# Nanobody substitutions against cytidine deaminase

The target is cytidine deaminase: MAETEPAETASDEELLELARAARTGAYAPYSSFRVGAALGTADGRVFTGANVENASMPAGVCAERVAVPQAIMAGATELMVIAVAGDGDGPCLPCGICRQVLYEFSPALRVLATGVSGATAEFVLEHDLLPNAFGPADLR

The starting nanobody, numbered sequentially along its chain: QVQLQESGGGLVQAGGSLRLSCVASGRDFSAGNIVWFRQAPGKERKFVAAIVGPNYDAAESVKGRFTISRDNAKNTVHLQMNSLKPEDTAVYYCHSVATTDQRTYWGKGTQVTVSS

This is the structural model for those sequences.
């Protein structure tokens, strides 16, 4: 058996494909719409998530909100890039709640969005998705 | 450290079938989360099929033609590839994100060539 090495840092394309694969873990019986996320942190780790729905819809958890807490609990708090892949044809953007959750830890986070067609879009969170956001600096 | 080894590649005519295997070993491996990727010449690695816990799925381009399965007793994941087309030609890699260290692991790959 050949020895396998861990990757140094996942490329943007690798993160997008990992996000696509992460949809496999979704629990989406109500919407039938799966979303996967792959979050890359500065130390080269990758944390994946998929949406977990709930019969009480406000209790559902988005893919990003599955991935981020894992990174935080593992001590990988410098978030560099997140890829998000949905079952729709075009780029799957984070919802507003997820944008705020991401902003808490990394206003400069790069967000890569894709869908089943393969079209991709790239954003910088604080500039493109959540400008003029309320954040930790506002509470000091 | 996780060790991943692919096998079962080769040359096949269009319309044919191949069965790839990924054997995983190592003290930090989680056998429940194996993903197959492929890399065509000059392209990036693309998702093909995955098993994550009790769930499995395949990319739209291969749905209905490729089936992924797992043999936990042998710590092996298989990719059954039917109705092969020339565009399926690629190096096929198995991949794991190990739950114990949160690192990604790739096998060395196995070449699949589909002739027209």
């Amino acid at each position: 058996m050949a020895e396998t090495e861990p990757a140094e840092t996942a490329s943007d394309e690798e993160l997008l494909e990992l996000a696509r694969a992460a949809r496999t873990g979704a629990y989406a019986p109500y919407s039938s719409f799966r979303v996967g996320a792959a979050l890359g942190t500065a130390d080269g780790r990758v944390f994946t998530g998929a949406n977990v729905e709930n019969a009480s819809m406000p209790a559902g958890v988005c893919a990003e909100r599955v991935a981020v807490p894992q990174a935080i609990m593992a001590g990988a708090t410098e978030l560099m890039v997140i890829a998000v892949a949905g079952d729709g044809d075009g780029p799957c953007l984070p919802c507003g709640i997820c944008r705020q959750v991401l902003y808490e830890f990394s206003p400069a986070l790069r967000v890569l969005a894709t869908g089943v067609s393969g079209a991709t879009a790239e954003f910088v969170l604080e500039h493109d998705l959540l400008p003029n956001a309320f954040g930790p600096a506002d509470l000091r | 450290q996780v060790q991943l080894q692919e096998s079962g590649g080769g040359l096949v005519q269009a319309g044919g079938s191949l069965r790839l295997s990924c054997v995983a070993s190592g003290r930090d491996f989680s056998a429940g989360n194996i993903v197959w990727f492929r890399q065509a010449p000059g392209k990036e690695r693309k998702f093909v099929a995955a098993i994550v816990g009790p769930n499995y799925d395949a990319a739209e381009s291969v749905k209905g033609r490729f089936t992924i399965s797992r043999d936990n007793a042998k710590n092996t994941v298989h990719l059954q590839m039917n109705s092969l087309k020339p565009e399926d030609t690629a190096v096929y890699y198995c991949h794991s994100v190990a739950t114990t260290d949160q690192r990604t692991y790739w096998g060395k790959g196995t070449q699949v060539t589909v002739s027209s």

All structures and binding effects here are computed rather than measured, and may be mistaken.

## Step 1: Asp57Ser + Gln102Gly

The nanobody's Asp57, in CDR2, rests on target Thr24 and forms a salt bridge with Arg34. Its Gln102, in CDR3, lies against target Arg45 and Phe47 and makes a backbone-to-backbone hydrogen bond with Val46.

The pair is predicted to stabilize the complex and becomes the current lead. Ser57 gives up the salt bridge but hydrogen-bonds to Thr24. Gly102 keeps the Val46 bond, which needs no side chain, and nanobody Asp101 gains a backbone hydrogen bond to Arg45. Although contacts with target Thr4 and Asp43 disappear, glycine may let CDR3 settle better against the target strand.

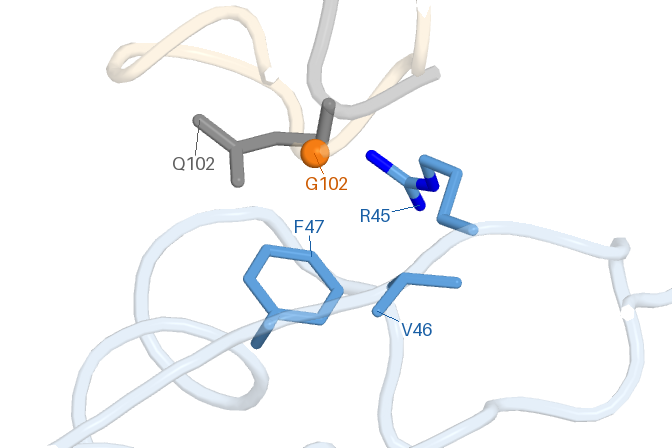
Gln102Gly beside target Arg45, Val46 and Phe47, with the old side chain gray, the new one orange and target residues blue. Each close-up shows one of several predicted models, with close polar atoms joined by dashes; the discussion ignores those that don't recur across predictions.

## Step 2: Ala50Tyr + Arg103Asn

In CDR2, Ala50 sits against target Thr24, while Arg103 in CDR3 only grazes target Arg45.

Predicted affinity decreases sharply. The variant has no reliable pose, so its contacts are unknown. A tyrosine ring may not fit where a methyl group meets the helix, though Asn103 could also be responsible.

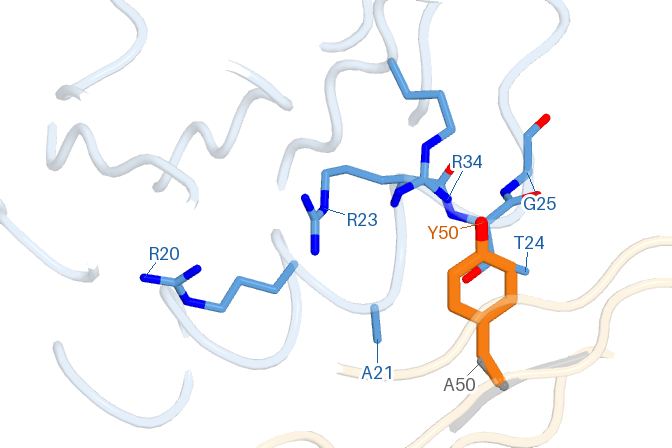
Ala50Tyr overlaid on the earlier design's pose, near target Ala21, Thr24 and Gly25.

## Step 3: Tyr56Thr + Asp101Ser

The nanobody's Tyr56 has marginal contact with target Thr24, and its Asp101 makes the backbone hydrogen bond to target Arg45.

These substitutions are predicted to destabilize the complex severely, and no dependable binding geometry emerges. Serine could still make a backbone bond, so the old contacts explain little. Lost charge near Arg45 or an altered CDR2 shape may be involved.

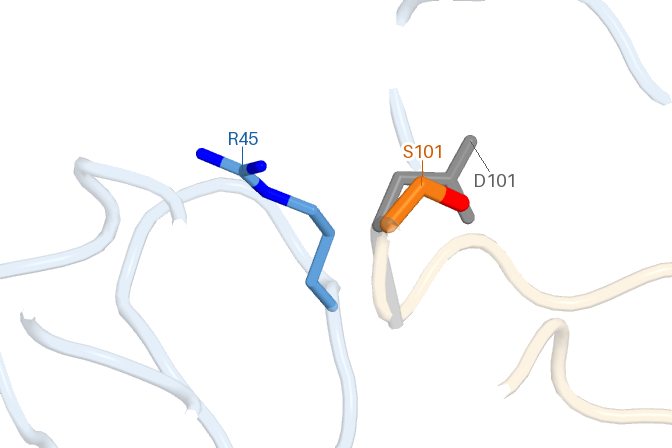
Asp101Ser next to target Arg45.

## Step 4: Ala50Gln + Ile51Tyr

Both positions lie in CDR2, where Ala50 presses on target Thr24 and Ile51 just reaches it.

The result is a large decrease in predicted affinity, with the nanobody's placement uncertain. Enlarging adjacent residues could crowd the helix or disturb the nanobody's own packing.

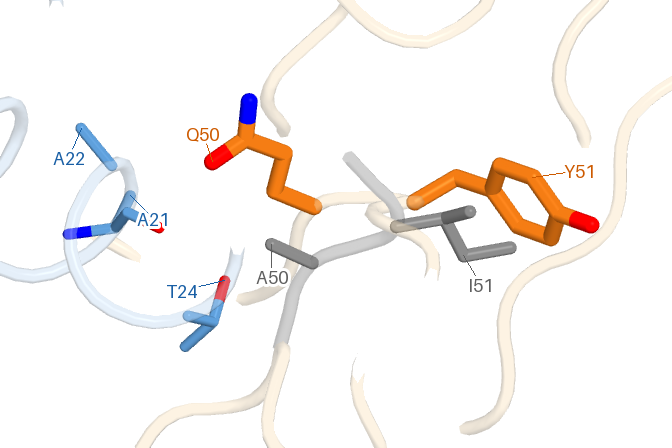
Ala50Gln + Ile51Tyr near target Ala21, Ala22 and Thr24.

## Step 5: His95Ile + Gly102Gln

At the base of CDR3, His95 brushes target Leu18. Nanobody Gly102 holds the backbone bond to target Val46.

Together, the changes are predicted to destabilize the complex greatly. Ile95 makes no more of Leu18 than histidine does. Gln102 recovers its contacts with Arg45 and Phe47, but nanobody Asp101 loses its bond to Arg45. Nanobody Arg103 regains the target Asp43 backbone while approaching the like-charged Arg45. This partial reversal of step 1 suggests that glycine allows a better loop arrangement, although Ile95 may share the cost.

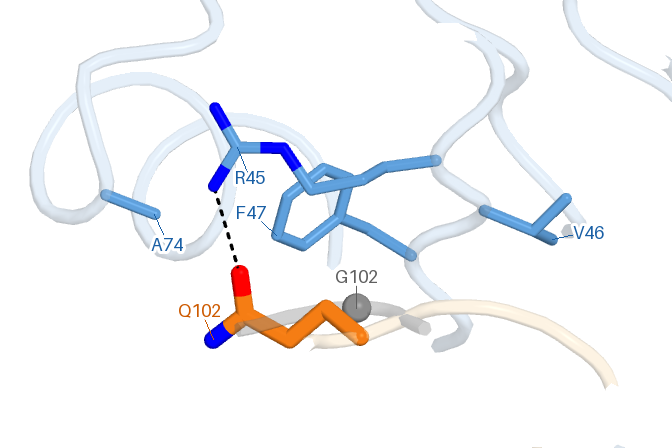
Gly102Gln beside target Arg45, Val46 and Phe47.

## Step 6: Ala50Thr + Thr100Val

Nanobody Ala50 meets target Thr24, and Thr100 in CDR3 lightly touches target Ala74.

Predicted affinity decreases steeply. Thr50 reaches Ala21 as well as Thr24, and Val100 skims Phe47 and Ala74, but nanobody Asn55 loses a hydrogen bond to the target Ala26 backbone. Even a small branched residue at 50 may nudge CDR2 out of place, though Val100's part is unresolved.

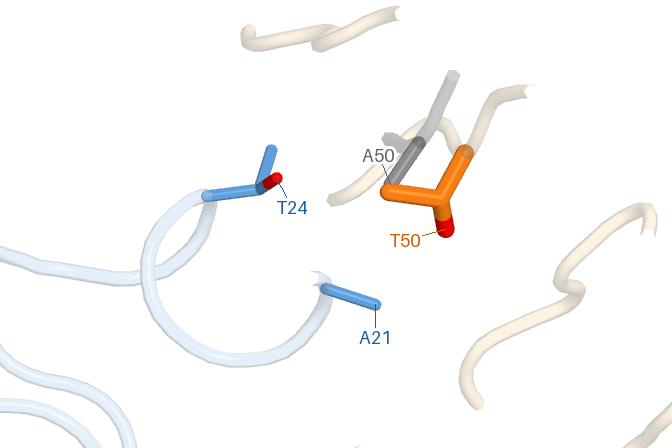
Ala50Thr against target Ala21 and Thr24.

## Step 7: Val97Leu + Thr104Arg

Both CDR3 residues face target Val46, Val97 loosely and Thr104 closely.

Predicted affinity increases, making this the current lead. Arg104 lies along target Ala10, Glu14 and Val46, forms a salt bridge with Glu14 and hydrogen-bonds to the Gly44 backbone. Leu97 makes faint contacts with Leu18, Ala21, Ala22 and Thr48. Arginine seems well matched here, with a stem for nonpolar packing and a charged tip for the glutamate, but neither substitution is tested alone.

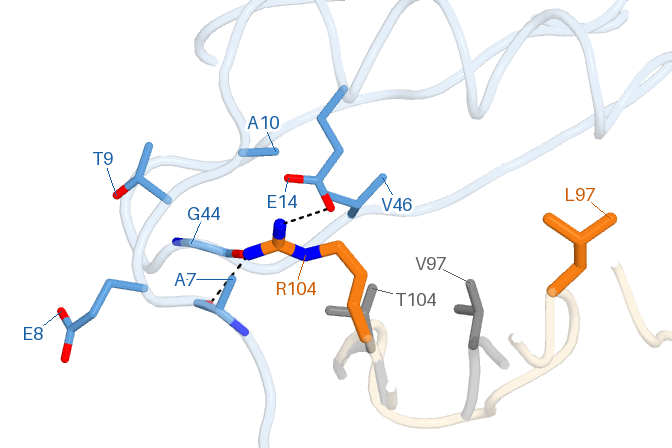
Thr104Arg + Val97Leu, with target Ala10, Glu14, Gly44 and Val46.

## Step 8: Asn55Pro + Asp101Ser

Asn55 in CDR2 rests on target Thr24 and hydrogen-bonds to the backbone of Thr24 and Ala26. Nanobody Asp101 now only skims target Arg45 and Phe47.

A strong destabilization is predicted, and the pose is unreliable. Proline cannot donate hydrogen bonds and may distort the CDR2 turn. Ser101 also features in step 3, which casts suspicion on it without isolating it.

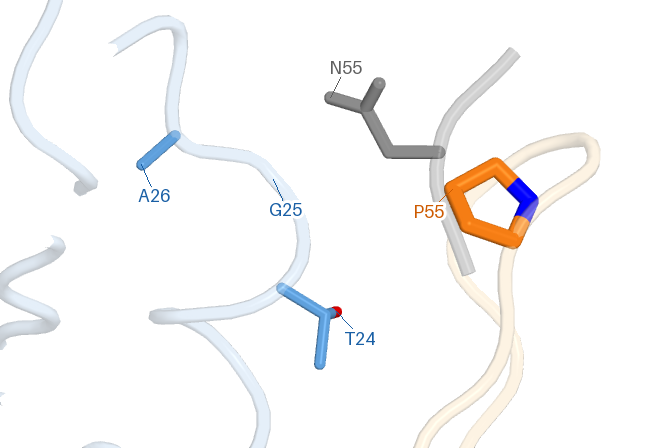
Asn55Pro near target Thr24, Gly25 and Ala26.

## Step 9: Ser57Asp + Gly102Lys

The nanobody's Ser57 hydrogen-bonds to target Thr24, and its Gly102 pairs with the target Val46 backbone.

Predicted affinity decreases by a wide margin, with no trustworthy pose. The starting design accommodates Asp57, which makes Lys102 the likelier disruption: it would put bulk and positive charge beside target Arg45.

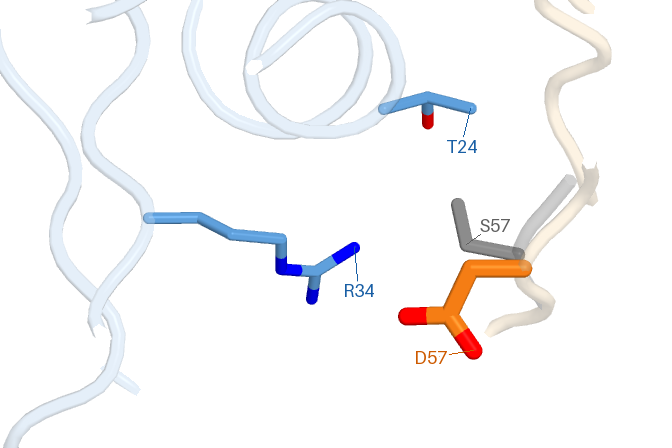
Ser57Asp overlaid on the earlier design's pose, with target Thr24 and Arg34.

## Step 10: Asn55Tyr + Leu97Trp

Nanobody Asn55 bonds to the target backbone at Thr24 and Ala26, while Leu97 sits loosely among target Leu18, Ala21, Ala22 and Thr48.

The combination is predicted to destabilize the complex markedly. Tyr55 covers Thr24 and Gly25 without asparagine's hydrogen bonds, and Trp97 rests on Thr48 and hydrogen-bonds to it. These contacts do not explain the size of the loss; the rigid rings may simply fit poorly.

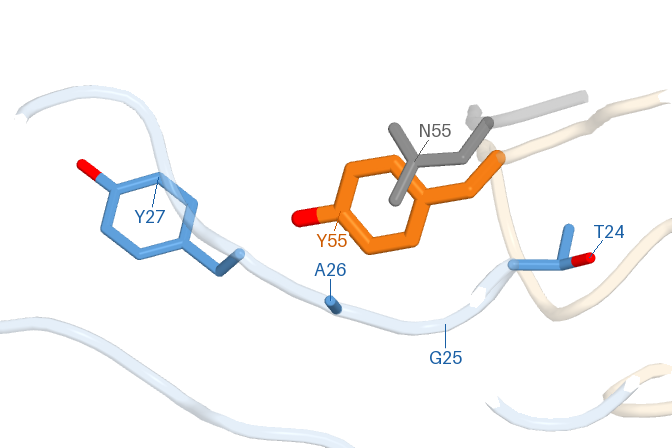
Asn55Tyr beside target Thr24, Gly25 and Ala26.

## Step 11: Asn33Leu + Asn55Arg

Asn33 in CDR1 has no persistent contact with the target. Asn55 in CDR2 still makes its bonds to target Thr24 and Ala26.

This pair is predicted to stabilize the complex and takes over as the current lead. Leu33 brushes target Ala21, Ala22 and Thr48, while Arg55 lies across Thr24 and Gly25. Nanobody Leu97 now packs against Val46 and Thr48, and nanobody Phe47 against Arg20, although nanobody Val52 leaves Gly25. Asparagine's hydrogen bonds are evidently dispensable in this combination, perhaps because nonpolar packing tightens nearby.

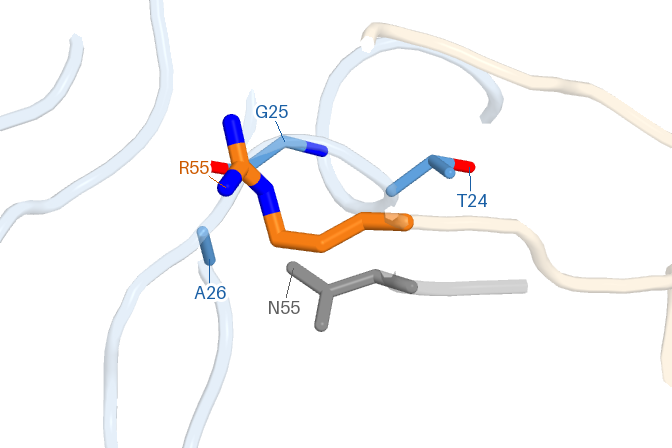
Asn55Arg alongside target Thr24, Gly25 and Ala26.

## Step 12: Leu33Tyr + Arg55Tyr

The nanobody's Leu33 sits lightly on target Ala21, Ala22 and Thr48, and its Arg55 spans target Thr24 and Gly25.

Here predicted affinity decreases heavily. Tyr33 presses on Ala22 and Thr48, Tyr55 keeps only Thr24, and nanobody Phe47 loses target Arg20. The rings may alter how the nanobody sits on the helix, so closer contact at 33 need not mean a better overall fit.

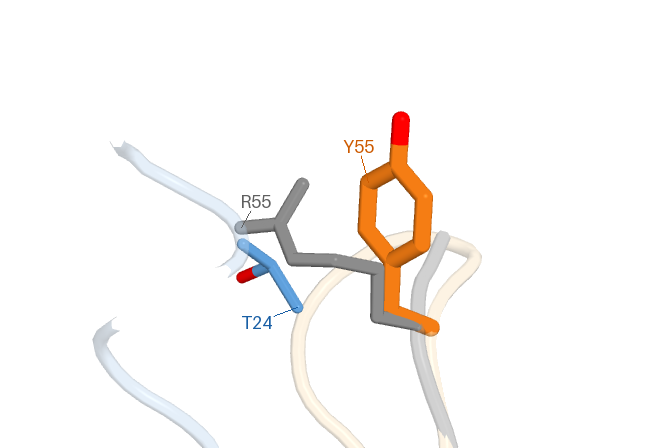
Arg55Tyr by target Thr24, with the old binder overlaid on the new pose.

## Step 13: Asp101Val + Gly102Ser

In CDR3, Asp101 grazes target Arg45 and Phe47, and Gly102 makes the backbone bond to target Val46.

The substitutions are predicted to destabilize the complex substantially. The pose shifts, Ser102 loses the Val46 bond and Val101 only brushes that residue. Nanobody His95, Leu97 and Arg55 lose their packing on Leu18, Val46 and Gly25, respectively. Since glutamine at 102 keeps the bond, side-chain size alone cannot be the cause; the pair probably reshapes the loop.

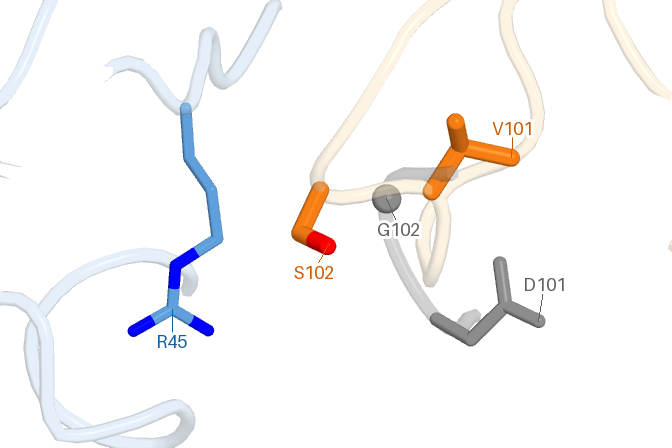
Asp101Val + Gly102Ser near target Arg45, with the old binder overlaid on the new pose.

## Step 14: Leu97Trp + Arg103Glu

Leu97 in CDR3 nestles against target Val46 and Thr48, whereas Arg103 has little contact with target Arg45.

A large decrease in predicted affinity follows. Trp97 meets Leu18 and Thr48 but leaves Val46, and nanobody His95 loses Leu18, suggesting that the indole disrupts the packing. Glu103 stays at the fringe of Ala7 and Arg45, forming no salt bridge despite its opposite charge to the arginine.

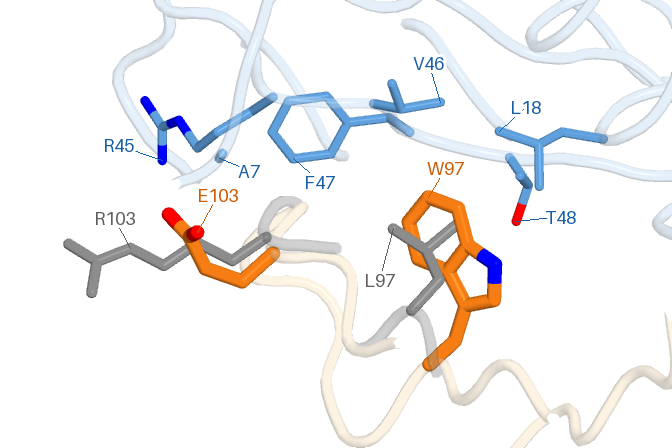
Leu97Trp + Arg103Glu among target Leu18, Arg45, Val46 and Thr48.

## Step 15: Leu97Tyr + Tyr105Phe

Nanobody Leu97 contacts target Val46 and Thr48, and Tyr105, at the end of CDR3, has no lasting target contact.

This variant is predicted to destabilize the complex considerably. Tyr97 hydrogen-bonds to Thr48 and lies against it but gives up Val46. Phe105 stays clear of the target, making the ring at 97 the more plausible cause, in line with the tryptophan variants.

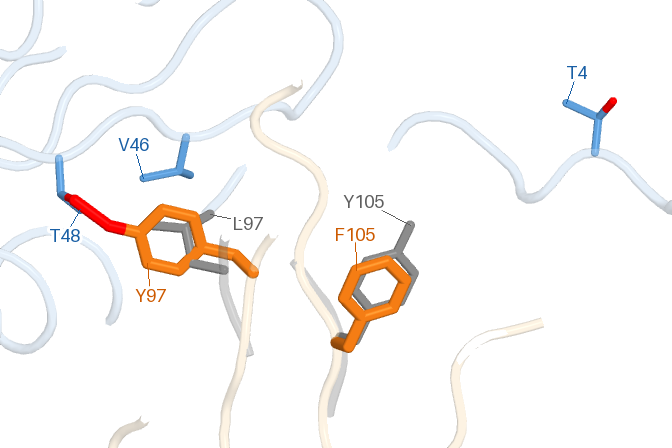
Leu97Tyr + Tyr105Phe with target Thr4, Val46 and Thr48.

## Final design and the target's preferences

The best design comes from step 11 and carries Asn33Leu + Asn55Arg + Asp57Ser + Val97Leu + Gln102Gly + Thr104Arg. Its interface is modelled with confidence, and its predicted affinity is far above the start's.

Final sequence: QVQLQESGGGLVQAGGSLRLSCVASGRDFSAGLIVWFRQAPGKERKFVAAIVGPRYSAAESVKGRFTISRDNAKNTVHLQMNSLKPEDTAVYYCHSLATTDGRRYWGKGTQVTVSS

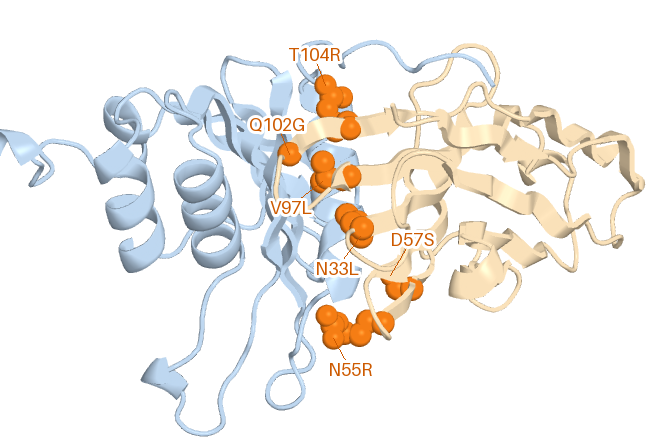
The final complex, with the target pale blue, the nanobody pale orange and side chains that differ from the start as orange spheres.

The predictions favor a nanobody that grips both the target helix from Glu13 to Gly25 and the strand from Gly44 to Thr48. On the helix, nanobody Val35, Phe37, Phe47, His95 and Trp106 supply packing, and Lys46 pairs with target Glu13 and Glu17; of these, only His95 is varied. Around target Thr24, the preferred CDR2 has a small Ala50, a flexible Arg55 and a hydrogen-bonding Ser57.

Along the strand, the predictions favor Gly102 pairing with the target Val46 backbone, Asp101 retained beside it, and Arg104 reaching target Glu14. Medium-sized aliphatic side chains at nanobody 33 and 97 suit the patch around target Ala21, Val46 and Thr48.

They disfavor aromatic rings at nanobody 33, 55 and 97, proline at 55, larger residues at 50, and replacement of Asp101 or Gly102. Because every substitution comes with a partner, these preferences are inferences, firmest where a pattern recurs, as at 50, 97, 101 and 102.